Mutations at the interface between a nanobody and DevR

A phenylalanine, the second of an adjacent pair on one helix, stands out in this site on the transcriptional regulatory protein DevR (DosR) from Atribacteria. The binder is a nanobody, numbered sequentially along its chain. All structures and changes in binding described here are predictions, not measurements.

Target: MVSTTNKTIKVFLVDDNRFFLEGLAYIIATNQQLQVVGTANNGKEALKKIGEANPNVVVTDLVLPDINGIRLAKEILNKKNDVRVIVLSIYKDPEFIKAAKKVGVFAYLYKDESVDQLNRTIIEAYRSLSIQPTKKV

Starting nanobody: EVQLVESGGGLVQPGGSLRLSCAASGGTISDGAIGWFRQAPGKEREFVAAIFVEFSFTAYADSVKGRFTISADNSKNTAYLQMNSLKPEDTAVYYCAKFEPGRPDDWGQGTLVTVSS

Predicted starting complex, target first:
């Protein structure tokens, strides 16, 4: 079913902790503007499913079993220019933040903050898609 | 299998406070998320608050932000919902659940909160 008139922000979640991922998906879905269109427990699965789900915003953990989340973000952003990536992590090392910014990650957030801040950041990331002009070649 | 029992409900005047408890047995709360939900008469069950216990990562419904605080005590295997500045529209049966693979589908009896003068 394709939504043709309502702006539902399509969110994809990546985290290797199954229980965390399912809880977070549920909580994000309680926001009327947000729709979780898929989840993945590793980077390889994420890349495959993201191609099918066509999310507006991807939220990924930094540490995944097969690829780190910054590398995953780089691969996503190299393939698609109509998506934003947010890293959600327990790690606060400045070098990770710097690396994420260099790759084009929209935001680096922490798991010890609030889901409300995550939701606001998702909405901001979505809105930035409509502000950024389409690059013409 | 984790089993959760709600308690702490009661009758309170507008502006009052209550603390609800969600006591777990048969498993731990520390590896997942505990949520509070509520259902007023004639309405659908709605999300109130959740905590991802390992990280203390919290979420609140817009209607309760700033008034309710969720917490967990791992040593007691219990989550709590501190409800301050209560309003008549907070009147409901309150339920807790652990988020697990699949959906929570077994609701307990809940604990009734009535906010009335």
């Amino acid at each position: 079913m394709v939504s043709t008139t309502n702006k539902t922000i399509k969110v994809f979640l990546v985290d290797d902790n199954r229980f965390f991922l399912e809880g977070l998906a549920y909580i994000i879905a309680t926001n009327q503007q947000l729709q979780v269109v898929g989840t993945a427990n590793n980077g390889k699965e994420a890349l495959k499913k993201i191609g099918e789900a066509n999310p507006n915003v991807v939220v990924t953990d930094l540490v995944l079993p097969d690829i780190n989340g910054i590398r995953l973000a780089k691969e996503i952003l190299n393939k698609k220019n109509d998506v934003r990536v947010i890293v959600l992590s327990i790690y606060k090392d400045p070098e990770f933040i710097k690396a994420a910014k260099k790759v084009g990650v929209f935001a680096y957030l922490y798991k010890d903050e609030s889901v409300d801040q995550l939701n606001r950041t998702i909405i901001e990331a979505y809105r930035s898609l409509s502000i950024q002009p389409t690059k013409k070649v | 299998e984790v089993q959760l029992v709600e308690s702490g409900g009661g009758l309170v005047q507008p502006g009052g406070s209550l603390r609800l408890s969600c006591a777990a047995s048969g498993g731990t709360i520390s590896d997942g998320a505990i949520g509070w939900f509520r259902q007023a008469p004639g309405k659908e069950r709605e999300f109130v608050a959740a905590i991802f216990v390992e990280f203390s990562f919290t979420a609140y419904a817009d209607s309760v932000k700033g008034r309710f605080t969720i917490s967990a005590d791992n040593s007691k295997n219990t989550a709590y919902l501190q409800m301050n500045s209560l309003k008549p529209e907070d009147t409901a049966v309150y339920y807790c659940a652990k988020f697990e693979p699949g959906r929570p589908d077994d609701w307990g009896q809940g604990t009734l909160v009535t906010v009335s003068s």

That phenylalanine is the target's Phe20. Its helix also carries Phe19, Glu22, Gly23, Leu24, Tyr26 and Ile27, and a loop from Lys111 to Ser114 lies alongside. Each round mutates the baseline, the best binder so far.

Round 1. Mutating phenylalanine 52 to serine (CDR2) and glycine 102 to asparagine (CDR3) is predicted to reduce binding sharply. Phe52 covers target Phe20, Gly23, Leu24 and Ile27, whereas Gly102 only grazes Glu22. The variant has no reliable pose, plausibly because serine leaves that hydrophobic surface uncovered.

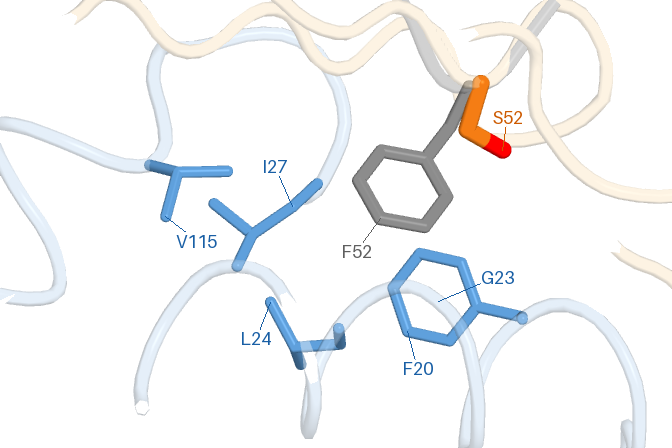
Phenylalanine 52 to serine, overlaid on the baseline pose near target Phe20 and Ile27, with the old side chain gray, the new orange and the target blue. These views use one predicted model apiece and draw its polar contacts as dashes; the text counts only contacts that most of the models share.

Round 2. The variant with phenylalanine 55 to serine and phenylalanine 57 to serine is expected to bind far worse. These CDR2 rings both meet target Phe20 and Lys111, with the first reaching Ile90 and the second Leu88 and Val115. Small polar side chains probably cannot fill this space, and no dependable pose emerges.

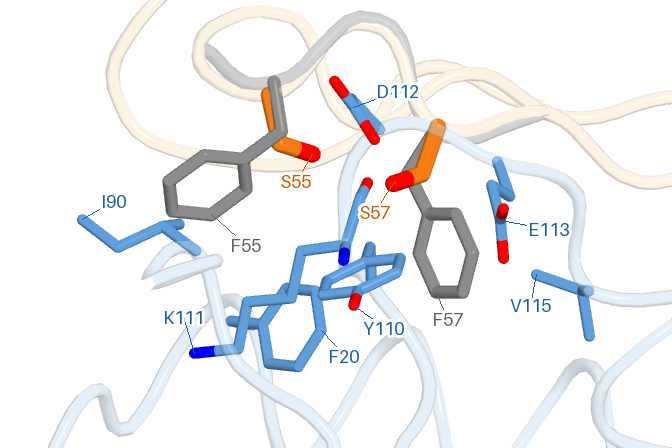
Phenylalanines 55 and 57 to serine, overlaid on the baseline pose near target Phe20, Ile90 and Lys111.

Round 3. With aspartate 31 to glycine (CDR1) and glutamate 54 to asparagine (CDR2), modelled binding ends up about as before. Position 31 loosens its contact with target Phe19, and position 54 loses a faint touch on Asn17. Both contacts seem dispensable here. The baseline stays.

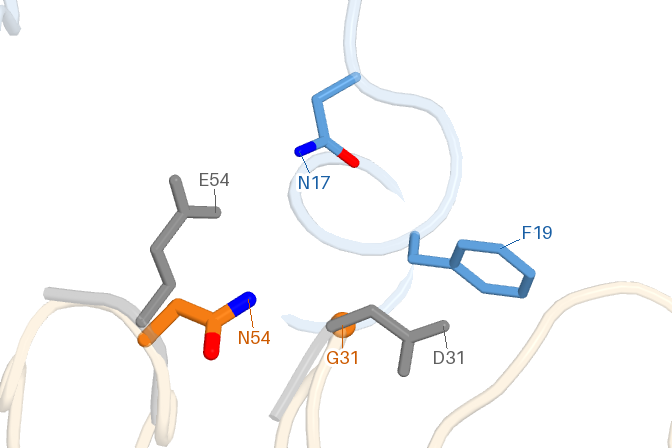
Aspartate 31 to glycine and glutamate 54 to asparagine, with target Asn17 and Phe19.

Round 4. Per the model, phenylalanine 55 to tyrosine with proline 101 to alanine (CDR3) probably enhances recognition. Tyrosine keeps the ring against target Phe20, Ile90 and Lys111 and adds a hydrogen bond to Asn17. Alanine gives up proline's contacts with Arg18 and Phe19, while binder Pro104 settles on target Tyr26. The mutations cannot be credited separately, and both enter the baseline.

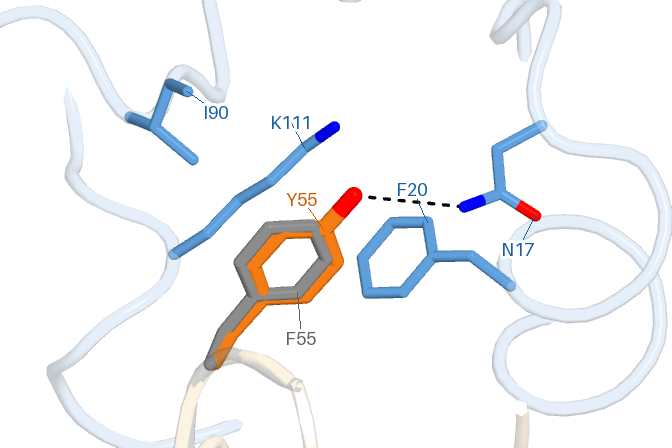
Phenylalanine 55 to tyrosine, with target Asn17, Phe20, Ile90 and Lys111.

Round 5. Combining phenylalanine 52 to aspartate, serine 56 to glycine and phenylalanine 57 to isoleucine, all in CDR2, greatly reduces predicted binding. Ser56 only brushes the target, but both rings flank its Phe20. Burying a carboxylate there is likely costly, although the pose is too uncertain to interpret.

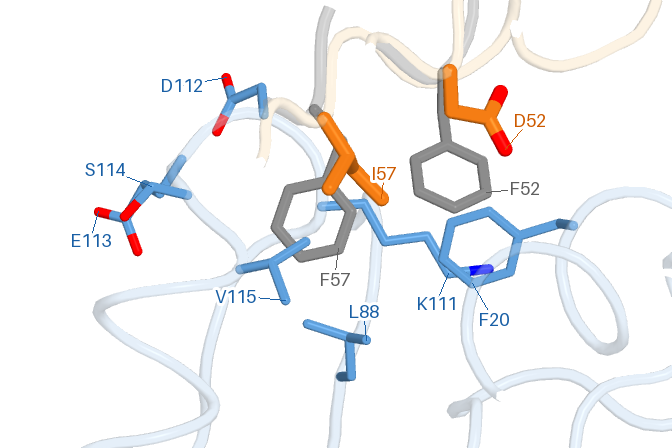
Phenylalanine 52 to aspartate and phenylalanine 57 to isoleucine, overlaid on the baseline pose near target Phe20 and Val115.

Round 6. The variant with phenylalanine 52 to leucine and alanine 101 to isoleucine is computed to bind much worse. No convincing pose remains. Leucine is hydrophobic but may not replace a flat ring against the target helix; alternatively, isoleucine may crowd a position where alanine just reaches target Glu22.

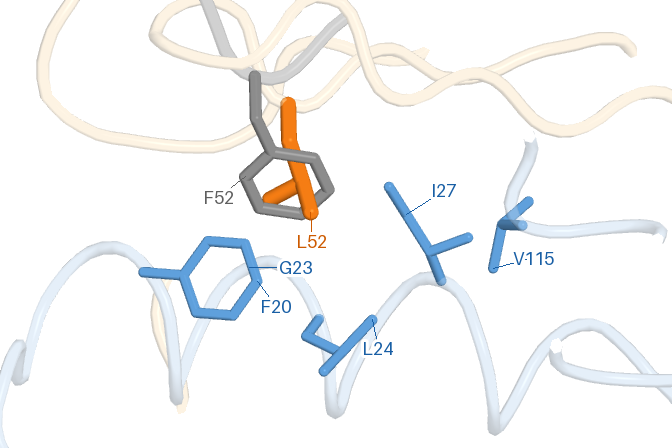
Phenylalanine 52 to leucine, with target Phe20, Gly23, Leu24 and Ile27.

Round 7. With aspartate 31 to arginine and serine 56 to alanine, the binder ends up with better predicted binding. Arginine lies against target Phe19, which aspartate now scarcely reaches, and binder Glu54 gains a hydrogen bond to target Asn17. Ala56 remains peripheral. Arginine's long side chain may suit the aromatic surface, but neither mutation is isolated. Both are kept.

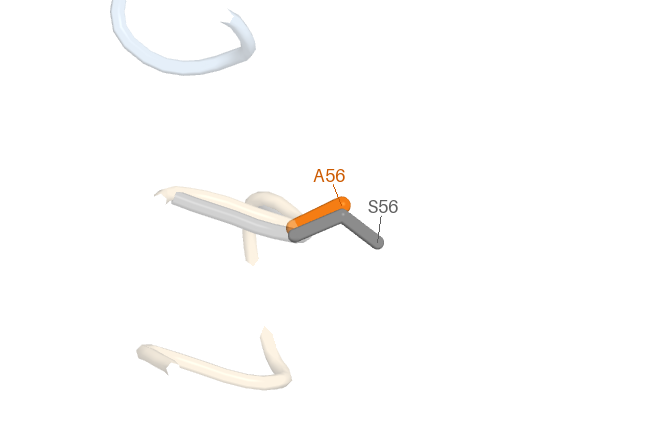
Serine 56 to alanine, with no target residue close enough to draw.

Round 8. In the model, alanine 33 to phenylalanine (CDR1) with phenylalanine 57 to leucine probably improves recognition. Where alanine hardly reaches target Ile27, the new ring covers Phe20, Gly23, Leu24 and Ile27. Binder Phe52 leaves target Gly23 and Leu24 and gains Phe19, so the rings appear to share the helix. Leu57 loses target Leu88 but keeps Phe20 and the loop. Both mutations carry forward.

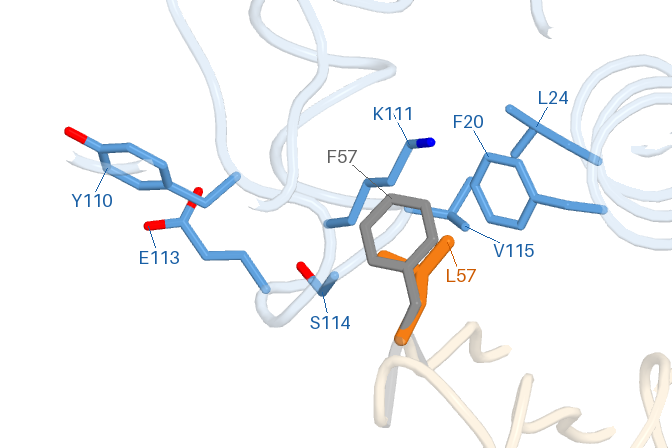
Phenylalanine 57 to leucine, with target Phe20, Lys111 and Val115.

Round 9. Together, arginine 31 to asparagine, phenylalanine 33 to tryptophan and proline 104 to tryptophan (CDR3) enhance predicted binding. Asn31 stays on target Phe19 and hydrogen-bonds to Asn17. Trp33 keeps the helix contacts and adds a hydrogen bond to the backbone of target Phe20, which phenylalanine cannot make. Trp104 presents a broader surface to target Tyr26. Any of these may contribute, and all join the baseline.

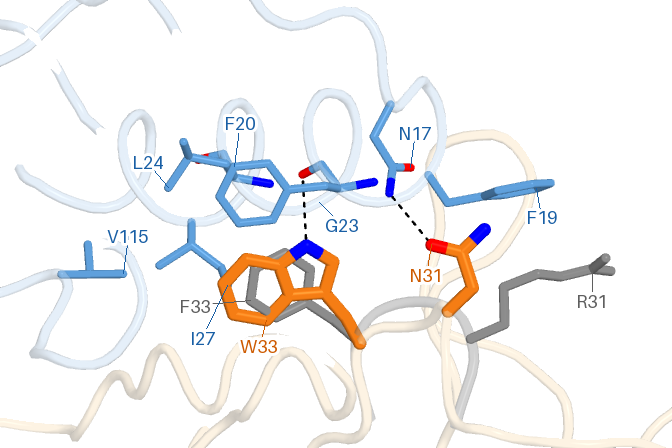
Arginine 31 to asparagine and phenylalanine 33 to tryptophan, with target Asn17, Phe19 and Phe20.

Round 10. The variant with phenylalanine 99 to lysine and alanine 101 to lysine, both in CDR3, is predicted to bind far worse. Phe99 spans target Glu22, Gly23 and Tyr26; lysine keeps only Gly23. Neither lysine forms a salt bridge with Glu22, so the added charge apparently fails to repay the lost packing.

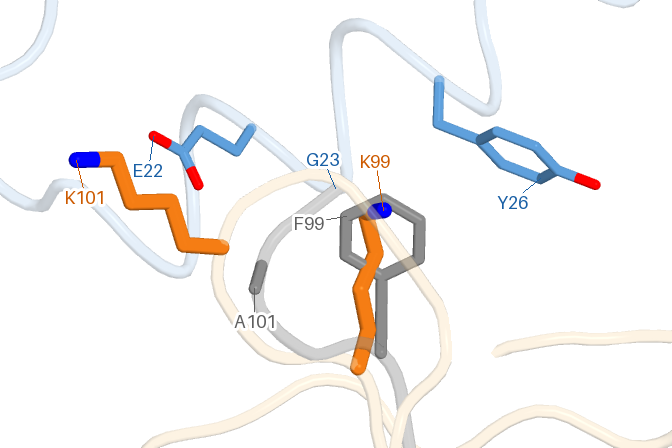
Phenylalanine 99 and alanine 101 to lysine, with target Glu22, Gly23 and Tyr26.

Round 11. With threonine 58 to tyrosine (CDR2) and tryptophan 104 to valine, modelled binding ends up worse. Tyr58 retains backbone pairing with target Glu113 and Val115 and rests against the loop, but lacks threonine's side-chain hydrogen bond to the Glu113 backbone. Valine loses target Tyr26. Either loss could be responsible.

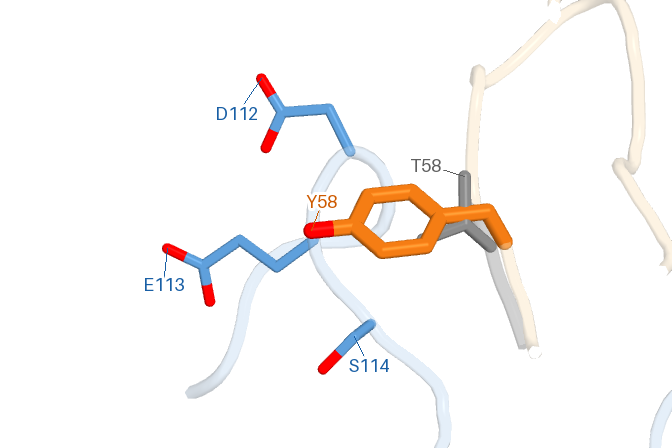
Threonine 58 to tyrosine, with target Asp112, Glu113 and Ser114.

Round 12. Per the model, tyrosine 55 to glycine, alanine 56 to valine and leucine 57 to asparagine probably impair recognition severely. Ala56 is marginal, but its neighbours both pack on target Phe20 and Lys111. Removing their hydrophobic bulk may explain why no stable placement is found.

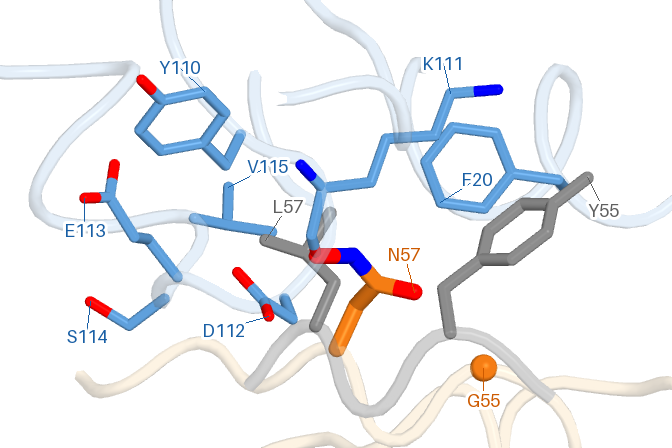
Tyrosine 55 to glycine and leucine 57 to asparagine, with target Phe20, Lys111 and Val115.

Round 13. Mutating threonine 58 to alanine and phenylalanine 99 to proline is predicted to reduce binding sharply. Ala58 keeps backbone pairing with target Val115 but loses the hydrogen bonds to Glu113. Pro99 makes no lasting contact, and binder Asn31 leaves target Asn17 and Phe19. The disruption seems to spread across the interface.

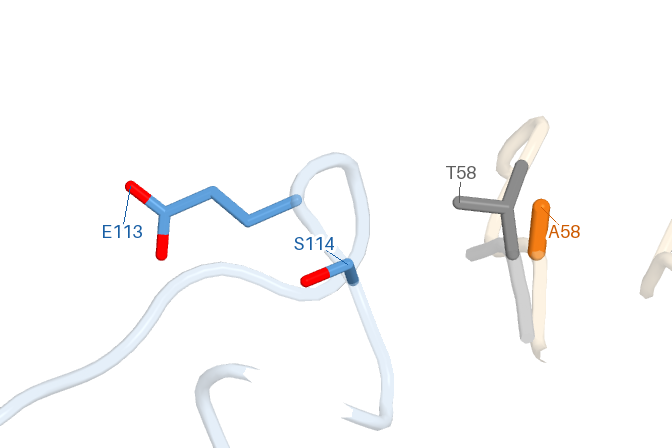
Threonine 58 to alanine, with target Glu113 and Ser114.

Round 14. The variant with phenylalanine 52 to serine and phenylalanine 99 to lysine is expected to bind much worse. The nanobody adopts a different pose: Ser52 has no steady partner, and Lys99 meets target Ala29 and the Leu34 backbone. The two rings probably help hold the baseline orientation.

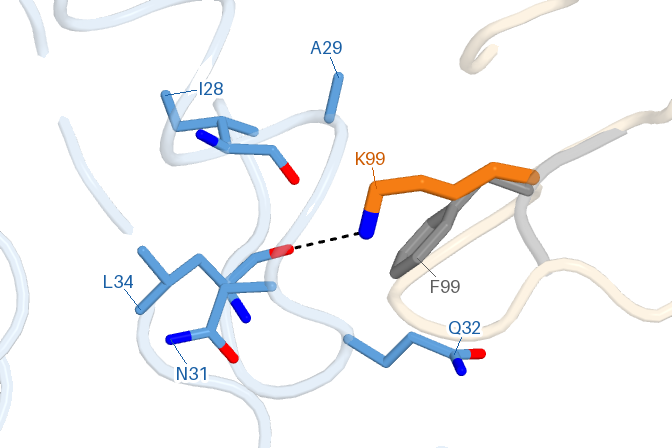
Phenylalanine 99 to lysine, with the old binder overlaid on the new pose near target Ala29 and Leu34.

Round 15. With phenylalanine 52 to methionine, tyrosine 55 to valine and glycine 102 to phenylalanine, predicted binding ends up far worse. Met52 keeps target Phe20 but loses Phe19. Val55 keeps Ile90 and Lys111 but loses Phe20 and the Asn17 hydrogen bond. New packing of Phe102 on target Glu22 apparently cannot compensate.

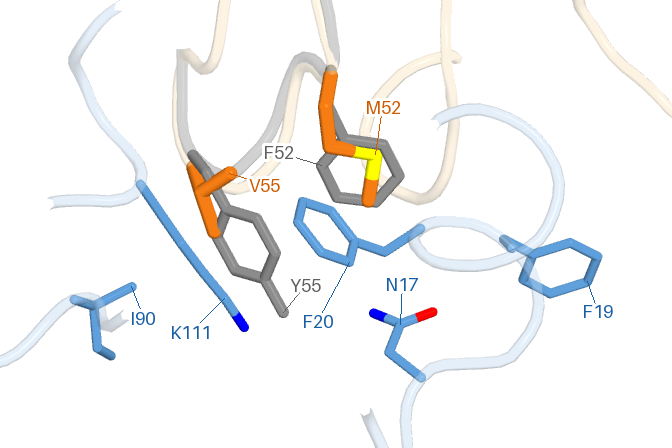
Phenylalanine 52 to methionine and tyrosine 55 to valine, with target Asn17, Phe19 and Phe20.

Round 16. In the model, asparagine 31 to tryptophan with phenylalanine 99 to histidine probably impairs recognition. Trp31 stays on target Phe19 without the hydrogen bond to Asn17. The smaller, more polar histidine keeps target Glu22 and Gly23 but misses Tyr26. Both changes may contribute.

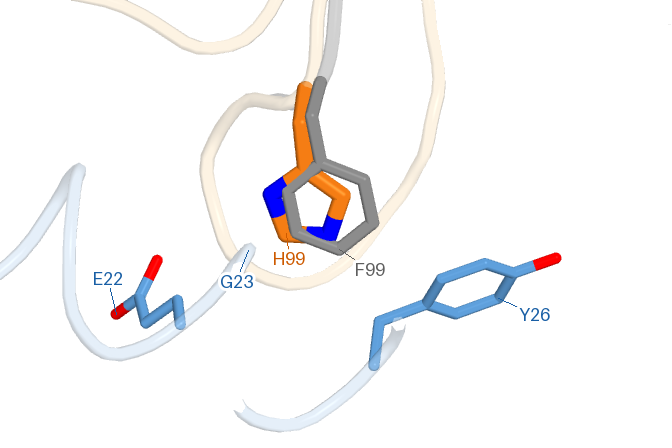
Phenylalanine 99 to histidine, with target Glu22, Gly23 and Tyr26.

Round 17. Combining tryptophan 33 to methionine, leucine 57 to isoleucine and tryptophan 104 to proline greatly reduces predicted binding. Met33 loses target Phe20, including the hydrogen bond, and Leu24. Ile57 loses only target Glu113, and Pro104 still meets Tyr26. Position 33 is therefore the likeliest cause, though it is not isolated.

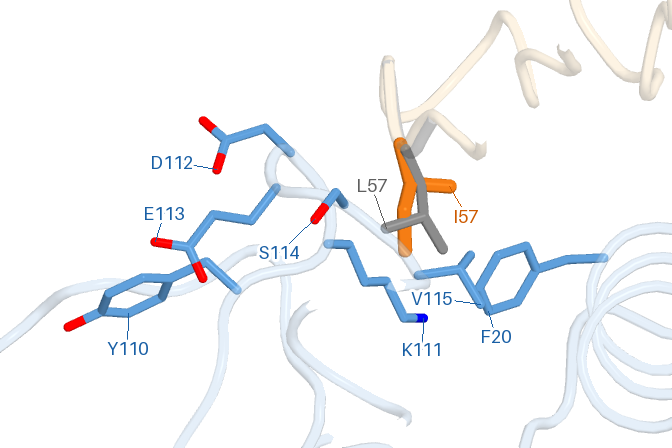
Leucine 57 to isoleucine, with target Phe20, Lys111 and Val115.

Round 18. The variant with phenylalanine 52 to glutamine and leucine 57 to aspartate is computed to bind far worse. Polar groups replace two hydrophobic partners of target Phe20, and the aspartate may also be repelled by target Glu113. No trustworthy pose results.

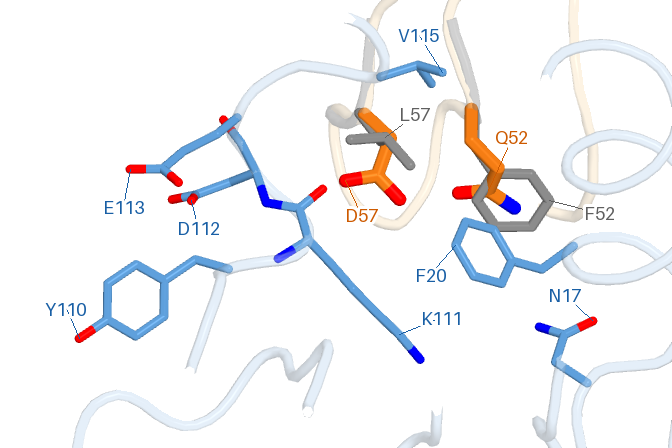
Phenylalanine 52 to glutamine and leucine 57 to aspartate, overlaid on the baseline pose near target Phe20 and Glu113.

The best design is the round 9 variant, which has a confidently modelled interface and is predicted to bind far better than the start. Its changed residues are Asn31, Trp33, Tyr55, Ala56, Leu57, Ala101 and Trp104.

Final nanobody: EVQLVESGGGLVQPGGSLRLSCAASGGTISNGWIGWFRQAPGKEREFVAAIFVEYALTAYADSVKGRFTISADNSKNTAYLQMNSLKPEDTAVYYCAKFEAGRWDDWGQGTLVTVSS

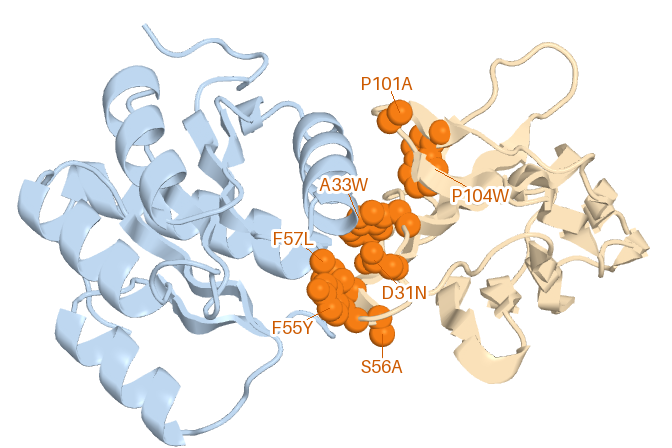
The final complex, with the target pale blue, the binder pale orange and changed side chains as orange spheres.

The predictions favor surrounding target Phe20 with large hydrophobic side chains: tryptophan at binder position 33, phenylalanine at 52, tyrosine at 55 and leucine at 57. They also favor rings at binder positions 99 and 104 against target Tyr26. Hydrogen bonds supplement this packing, from binder Asn31 and Tyr55 to target Asn17 and from binder Trp33 and Thr58 to the target backbone, while binder Lys65 forms a salt bridge with target Asp116.

Because mutations always come in groups, individual preferences remain inferences. Still, every variant replacing binder Phe52 or Phe99 has worse predicted binding. The predictions argue against changing those rings, shrinking position 55, placing polar residues at 57, or trading packing for positive charge near target Glu22.